Designing a minibinder for UDP-3-O-acyl-N-acetylglucosamine deacetylase

The target is UDP-3-O-acyl-N-acetylglucosamine deacetylase from Acinetobacter baumannii.

Target sequence: MVKQRTLNRVVKASGIGLHSGQKVMINFIPHTVDGGIVFRRIDLDPPVDIPANALLIQEAFMCSNLVTGDIKVGTIEHVMSAIAGLGIDNLIVEVSASEVPIMDGSAGPFIYLLMQGGLCEQDAPKKFIKIFSVHDK

Starting binder: MKRGNVDVEITYLEKLPNGNYDAELIIRMKKGAPIDFAVEVVMKPDEDEQDARDKFYEAAFQIGEAAARGNQ

In silico complex, binder last:
Amino acid sequence: MVKQRTLNRVVKASGIGLHSGQKVMINFIPHTVDGGIVFRRIDLDPPVDIPANALLIQEAFMCSNLVTGDIKVGTIEHVMSAIAGLGIDNLIVEVSASEVPIMDGSAGPFIYLLMQGGLCEQDAPKKFIKIFSVHDK
Amino acid sequence: MKRGNVDVEITYLEKLPNGNYDAELIIRMKKGAPIDFAVEVVMKPDEDEQDARDKFYEAAFQIGEAAARGNQ
Repeated sequence: MVKQRTLNRVVKASGIGLHSGQKVMINFIPHTVDGGIVFRRIDLDPPVDIPANALLIQEAFMCSNLVTGDIKVGTIEHVMSAIAGLGIDNLIVEVSASEVPIMDGSAGPFIYLLMQGGLCEQDAPKKFIKIFSVHDK
Repeated sequence: MKRGNVDVEITYLEKLPNGNYDAELIIRMKKGAPIDFAVEVVMKPDEDEQDARDKFYEAAFQIGEAAARGNQ
């Protein structure tokens, strides 16, 4: 049985937003079982949560699905790639703007950032995409 | 402190009541904007402040070296 994962500790970082050129804060916060990956715009009052699919099936789905009304978070593909690569199912990703910091334009720095939080196995099985994969985990 | 093309500065360091350390760091690469990084590091009973600093530096260099490689 493969268990769901989150972080053990909060990791905070900041970098420059590609579009705005300004400093953007990004915080990685442990989240509950079945909470999924949730982006939280903390620059808004009240803050706004935009759920994301933790299962990576198509790049287009990840980029196009982070809009609720007029509120969005752009440039999520690299941080989502890092989250998926580390097998993280449940995480709150706070951002202080409508975009994730660019970093180097890859998943690499995000992988190392997330690893500093420590991976935490949770007492629940991973949920897989509904296909004919049985016990292949 | 410098390693390769990465310069790391600890800008804040605090020992927490639970014995862990909390720090804020700036990671500077030769290209690209600097990265601010903050995290709490878990400490073993026999570890001291220098051990905490070593952990923070290593984490920051890993992040910065990955970022510098991607900027090449």

The structures, and the effect of each swap on the interface, are inferred from computer predictions rather than measured.

1. What does F56->Y do, at a position in the binder's helix that makes no steady contact with the target? Result: The design ranks better and becomes the running best. Y56 makes no steady contact either, so the interface does not explain the gain. The added hydroxyl may act within the binder itself.

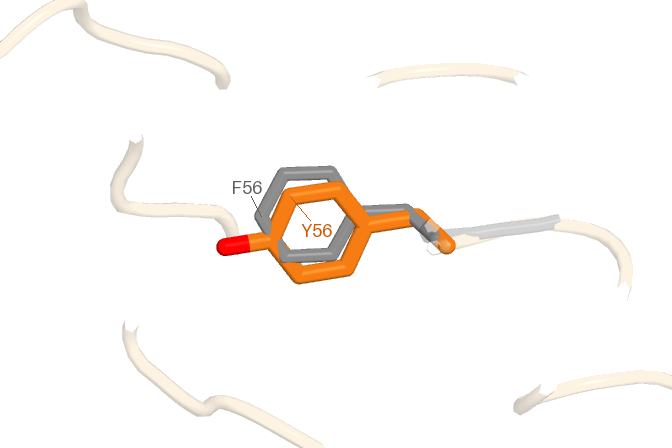
F56->Y, with the old side chain gray and the new one orange; target residues, blue in these close-ups, are too distant to appear here. The close-ups each come from a single predicted structure, whose polar contacts are dashed; the discussion ignores those that don't recur across predictions.

2. Binder D36, in the fourth strand, hydrogen-bonds to target S14, both backbone to backbone and through a side chain, and forms a salt bridge with target K23. Helix residue Q62 packs against target Y112. How does D36->E + Q62->M fare? Result: The ranking is about the same, and neither swap is kept. E36 retains the backbone bond and salt bridge but drops the other bond to S14. M62 still meets Y112, while binder F37 loses target V11. Preserving the charge and strand pairing may be enough here.

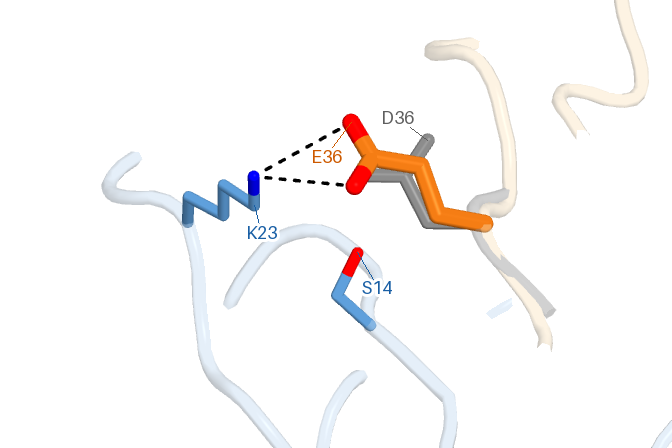
D36->E beside target S14 and K23.

3. Binder F37, in the fourth strand, rests on target V11, L113 and Q116, while helix residue I63 lies against target Y112 and L113. What follows from F37->L + I63->V? Result: The pair ranks worse and is dropped. V63 keeps both partners, but L37 only grazes target V11, K12, A13 and L113, and binder A66 loses target P109. The smaller side chains probably fill this hydrophobic patch less well, though their effects cannot be separated.

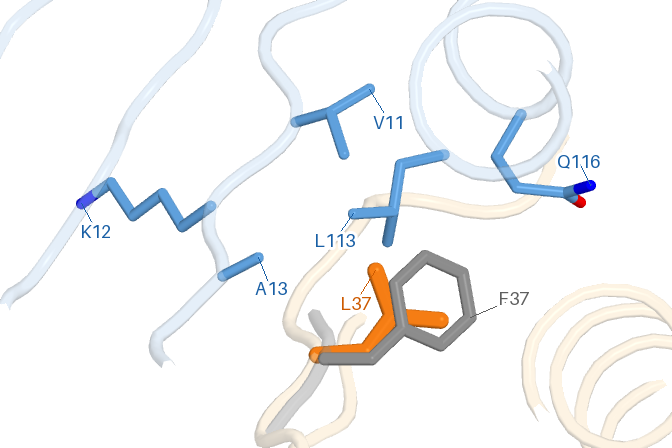
F37->L with target V11, K12, A13, L113 and Q116.

4. Neither L25 nor I26, in the binder's third strand, steadily touches the target. What comes of L25->A + I26->T? Result: This is computed to be favorable, and both swaps join the running best. The new residues also stay clear of the target, and binder E40 loses a backbone hydrogen bond to target R9. The contacts offer no reason for the gain, and neither swap can be credited alone.

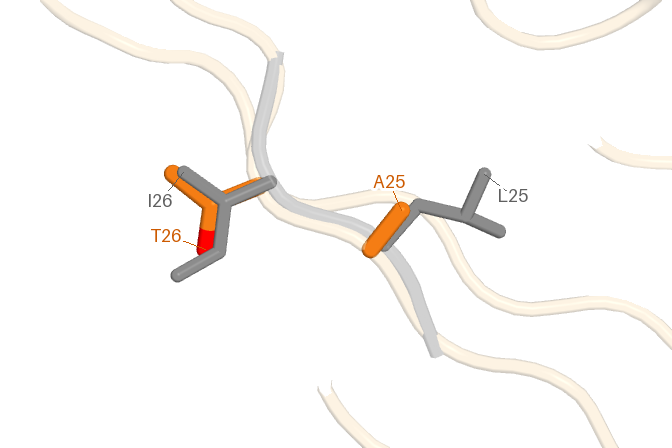
L25->A + I26->T, with no target residue close enough to draw.

5. Binder A38, in the fourth strand, makes a backbone-to-backbone hydrogen bond with target K12. Does A38->W change the ranking? Result: It stays essentially level, so alanine remains. W38 keeps the bond and adds packing against target V10 and K12. This position seems to contribute through its backbone, with room for a large ring but little reward for one.

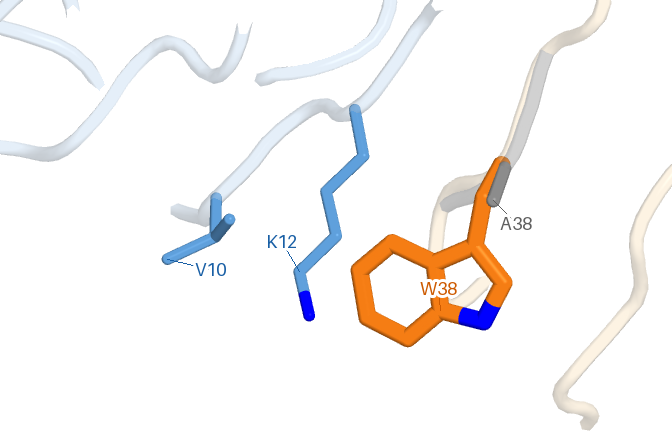
A38->W next to target V10 and K12.

6. Binder A33 sits in a loop, against target I16. What happens with A33->L? Result: The design ranks far worse, and the swap is discarded. L33 still touches I16, but binder N71 loses target D104. Although leucine is a natural partner for isoleucine, its bulk may shift the way the loop sits.

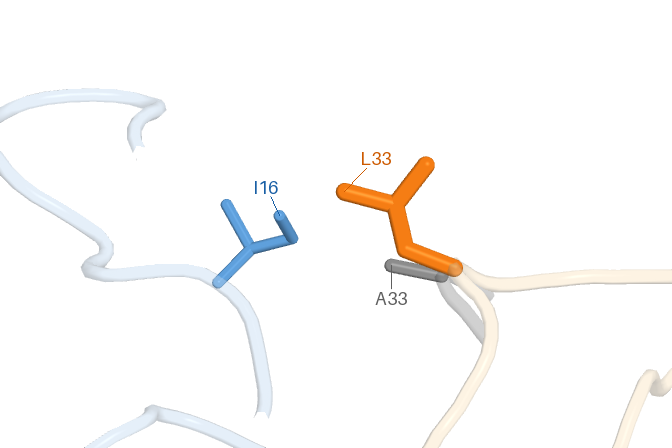
A33->L beside target I16.

7. How does I63->A fare, at the binder helix position that meets target Y112 and L113? Result: It is computed to be strongly unfavorable and is not kept. The model cannot place this variant on the target with confidence, so there are no new contacts to read. A lone methyl group probably leaves a gap where isoleucine supplied hydrophobic packing.

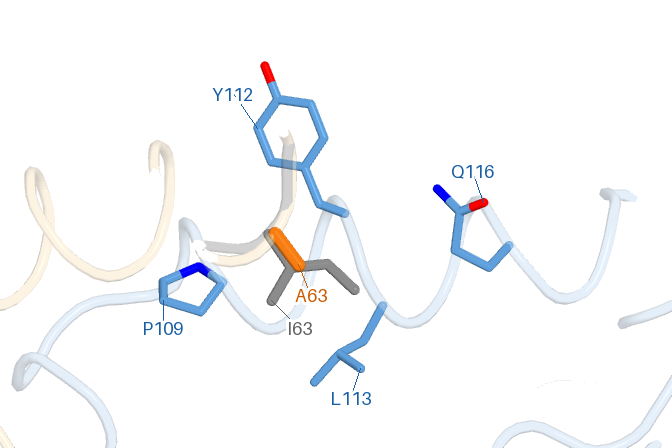
I63->A, laid onto the earlier design's pose, with target P109, Y112, L113 and Q116.

8. Binder V42, in the loop after the fourth strand, leans on target R9. What is the effect of V42->P? Result: The variant ranks better and takes over as the running best. P42 leans on the same arginine. Since the partner is unchanged, the benefit may come from proline restricting the backbone and holding the loop in a suitable shape.

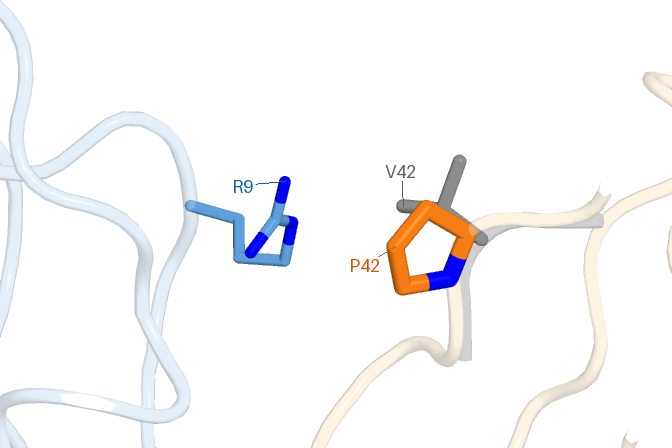
V42->P next to target R9.

9. What does I63->F do to the binder helix where it packs against target Y112 and L113? Result: It ranks much worse, and isoleucine stays. F63 reaches both residues, but contacts shift along the binder's fourth strand. I35 trades target M103 for S14, F37 loses target V11, E40 replaces V39 against target R9, and D36 gains a backbone hydrogen bond to S14. The ring may be too bulky to fit without displacing that strand.

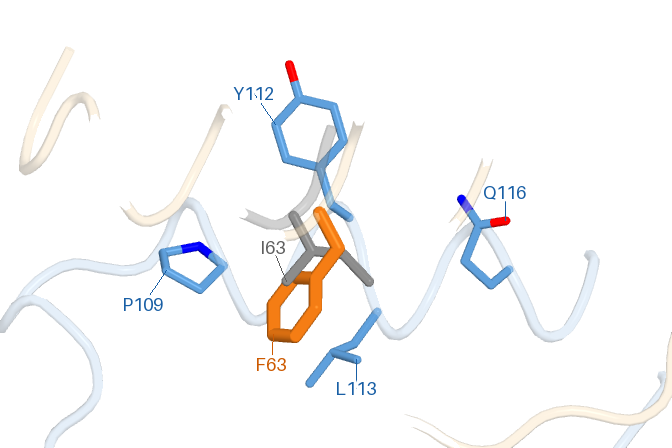
I63->F among target P109, Y112, L113 and Q116.

10. The binder's loop now presents P42 to target R9. How does P42->Y compare? Result: The swap is computed to be highly unfavorable, so proline is retained. Y42 still lies against R9, and the contacts alone do not explain the drop. Aromatic rings often stack well on arginine, but this loop seems to prefer a compact, conformationally restricted residue.

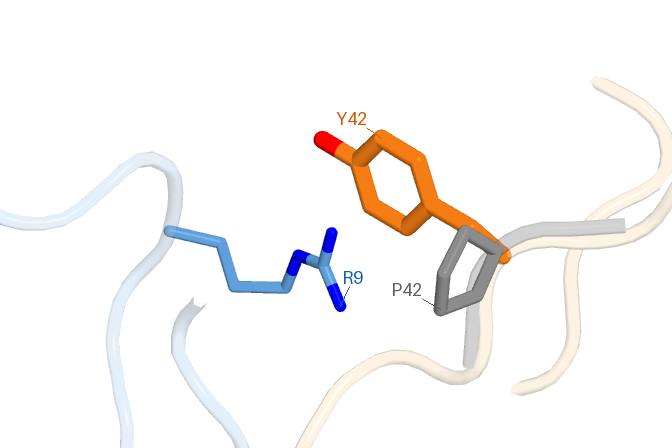
P42->Y beside target R9.

11. What about I63->M, again at the binder's helix contact with target Y112 and L113? Result: This ranks far worse and is set aside. No reliable placement on the target emerges. Methionine is hydrophobic and close to isoleucine in size, but unbranched and flexible. Together with the alanine and phenylalanine results, this suggests that the site selects for shape.

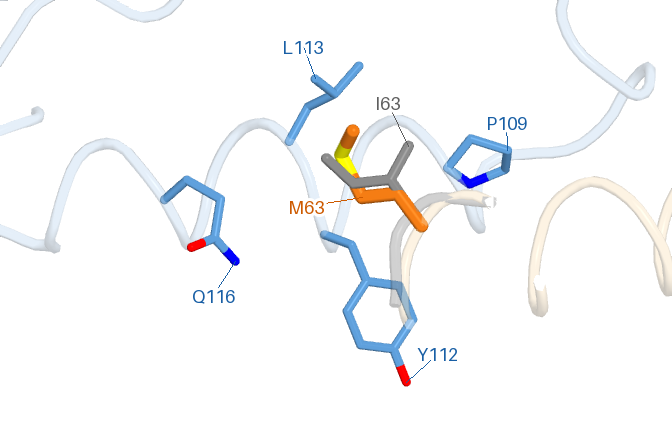
I63->M, superimposed on the earlier design's pose, with target P109, Y112, L113 and Q116.

12. Binder I35, in the fourth strand, packs against target M103. Where does I35->M leave the design? Result: It ranks much as before, and the running best stands. M35 keeps the M103 contact. Binder D36 gains packing and a backbone hydrogen bond with target S14, while binder N71 loses target D104. Either hydrophobic side chain appears able to serve here.

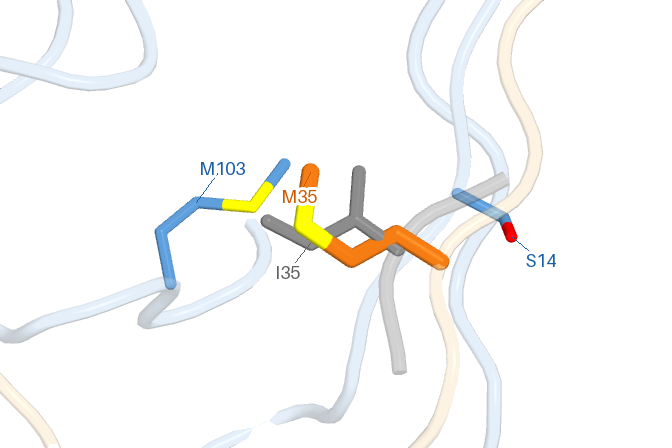
I35->M with target S14 and M103.

13. The binder's loop residue A33 touches target I16, and its strand residue F37 covers target V11, L113 and Q116. What does A33->E + F37->L bring? Result: The combination ranks far worse and is not carried forward. E33 remains against I16, L37 only brushes target V11, K12, A13 and L113, and binder V39 loses target R9. A larger, charged group beside a hydrophobic residue could hurt, as could losing the ring at 37.

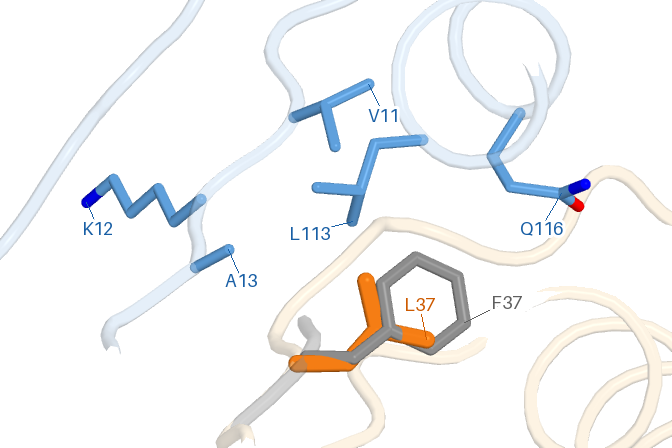
F37->L near target V11, K12, A13, L113 and Q116.

14. Binder E40, in the fourth strand, now makes only slight contact with target R9. Does E40->A matter? Result: It is computed to be unfavorable, so glutamate stays. A40 is similarly marginal against R9, leaving the contacts uninformative. One possibility is that the negative charge attracts the arginine even without a steady salt bridge.

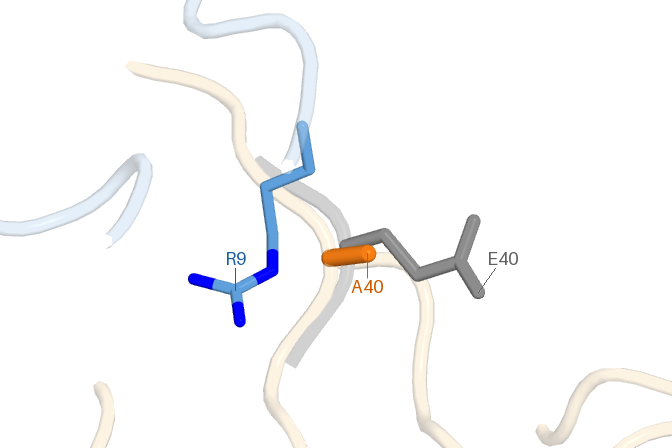
E40->A near target R9.

15. Binder A67, in the helix, rests against target P109. What comes of A67->N? Result: The ranking hardly moves, and the swap is not adopted. N67 keeps P109, packs against target D104 and hydrogen-bonds to its backbone. Binder D36 also gains a backbone hydrogen bond to target S14. The new bonds may do little more than repay the cost of taking polar groups out of water.

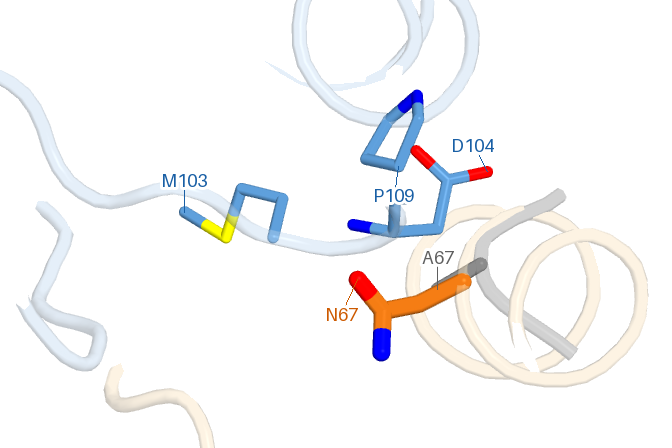
A67->N with target M103, D104 and P109.

16. Binder strand residue I35 contacts target M103, and helix residue A66 contacts target P109 and Y112. How does I35->S + A66->F fare? Result: The pair ranks much worse and is dropped. S35 leaves M103 and only skims target S14 and G15, while F66 keeps P109 but exchanges Y112 for target G108. Binder V39 and N71 lose target R9 and D104, respectively, though binder D36 gains a backbone hydrogen bond to S14. Lost hydrophobic packing at 35, crowding at 66, or both could be responsible.

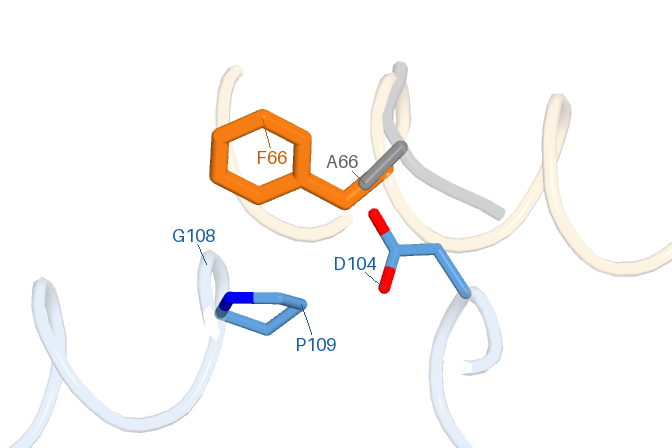
A66->F with target D104, G108 and P109, the old binder laid onto the new pose.

17. What does F37->A do on its own, at the binder strand position spanning target V11, L113 and Q116? Result: It is computed to be strongly unfavorable, and phenylalanine remains. A37 scarcely reaches target K12, A13 and L113. This single swap points to the ring as an anchor, probably because it fills the space between the target's strand and helix.

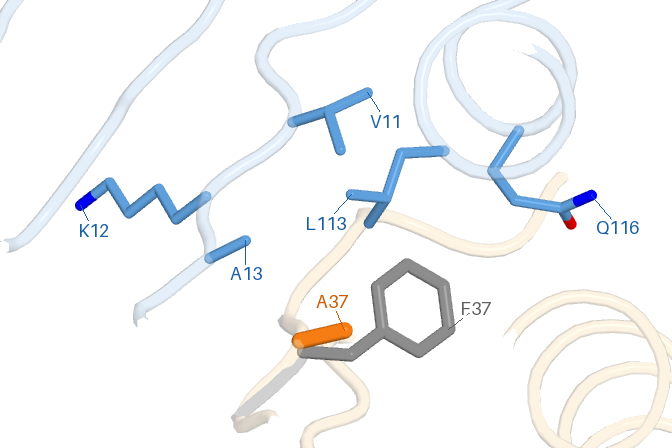
F37->A with target V11, K12, A13, L113 and Q116.

18. Binder F37 meets target V11, L113 and Q116, and binder I63 meets target Y112 and L113. What if the ring moves from strand to helix, with F37->L + I63->F? Result: The design ranks far worse and is discarded. Its position on the target is too uncertain to assign contacts. F63 already ranked much worse alone, and a smaller residue at 37 does not rescue it, suggesting that these neighbors cannot simply trade volume.

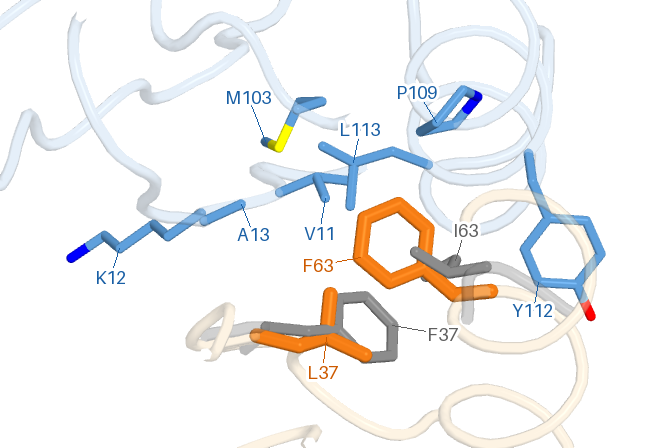
F37->L + I63->F with target V11, K12, A13, M103, P109, Y112 and L113.

The overall best design carries L25->A + I26->T + V42->P + F56->Y. It ranks far better than the start, and its interface is predicted with confidence.

Final binder: MKRGNVDVEITYLEKLPNGNYDAEATIRMKKGAPIDFAVEVPMKPDEDEQDARDKYYEAAFQIGEAAARGNQ

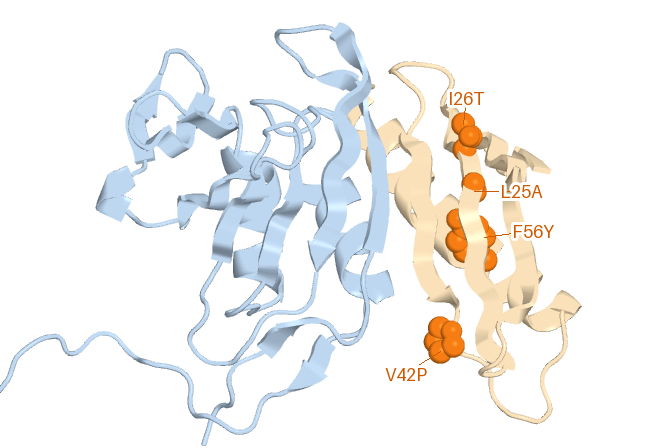
The whole final complex, with the target pale blue, the binder pale orange and the side chains that differ from the start as orange spheres.

The predictions favor a binder that pairs a strand with target K12 and S14, through the backbones of binder positions 38 and 36, and lays a helix across target P109, Y112, L113 and Q116. The central side chains are an aromatic F37 and a branched I63, which both meet target L113. Around them, the preferred pattern is a hydrophobic residue at 35 for target M103, an acid at 36 for target K23, and glutamate at 40 and proline at 42 near target R9. Alanine suits 33 and, less certainly, 66. Away from the interface, Y56 and the A25 and T26 pair are favored for reasons the contacts do not reveal.

The predictions argue against shrinking 37, against alanine, methionine or phenylalanine at 63, and against bulk at 33 or 42. Extra contacts from 38 or 67 bring no clear gain, so a close fit at the existing sites appears to matter more than added surface.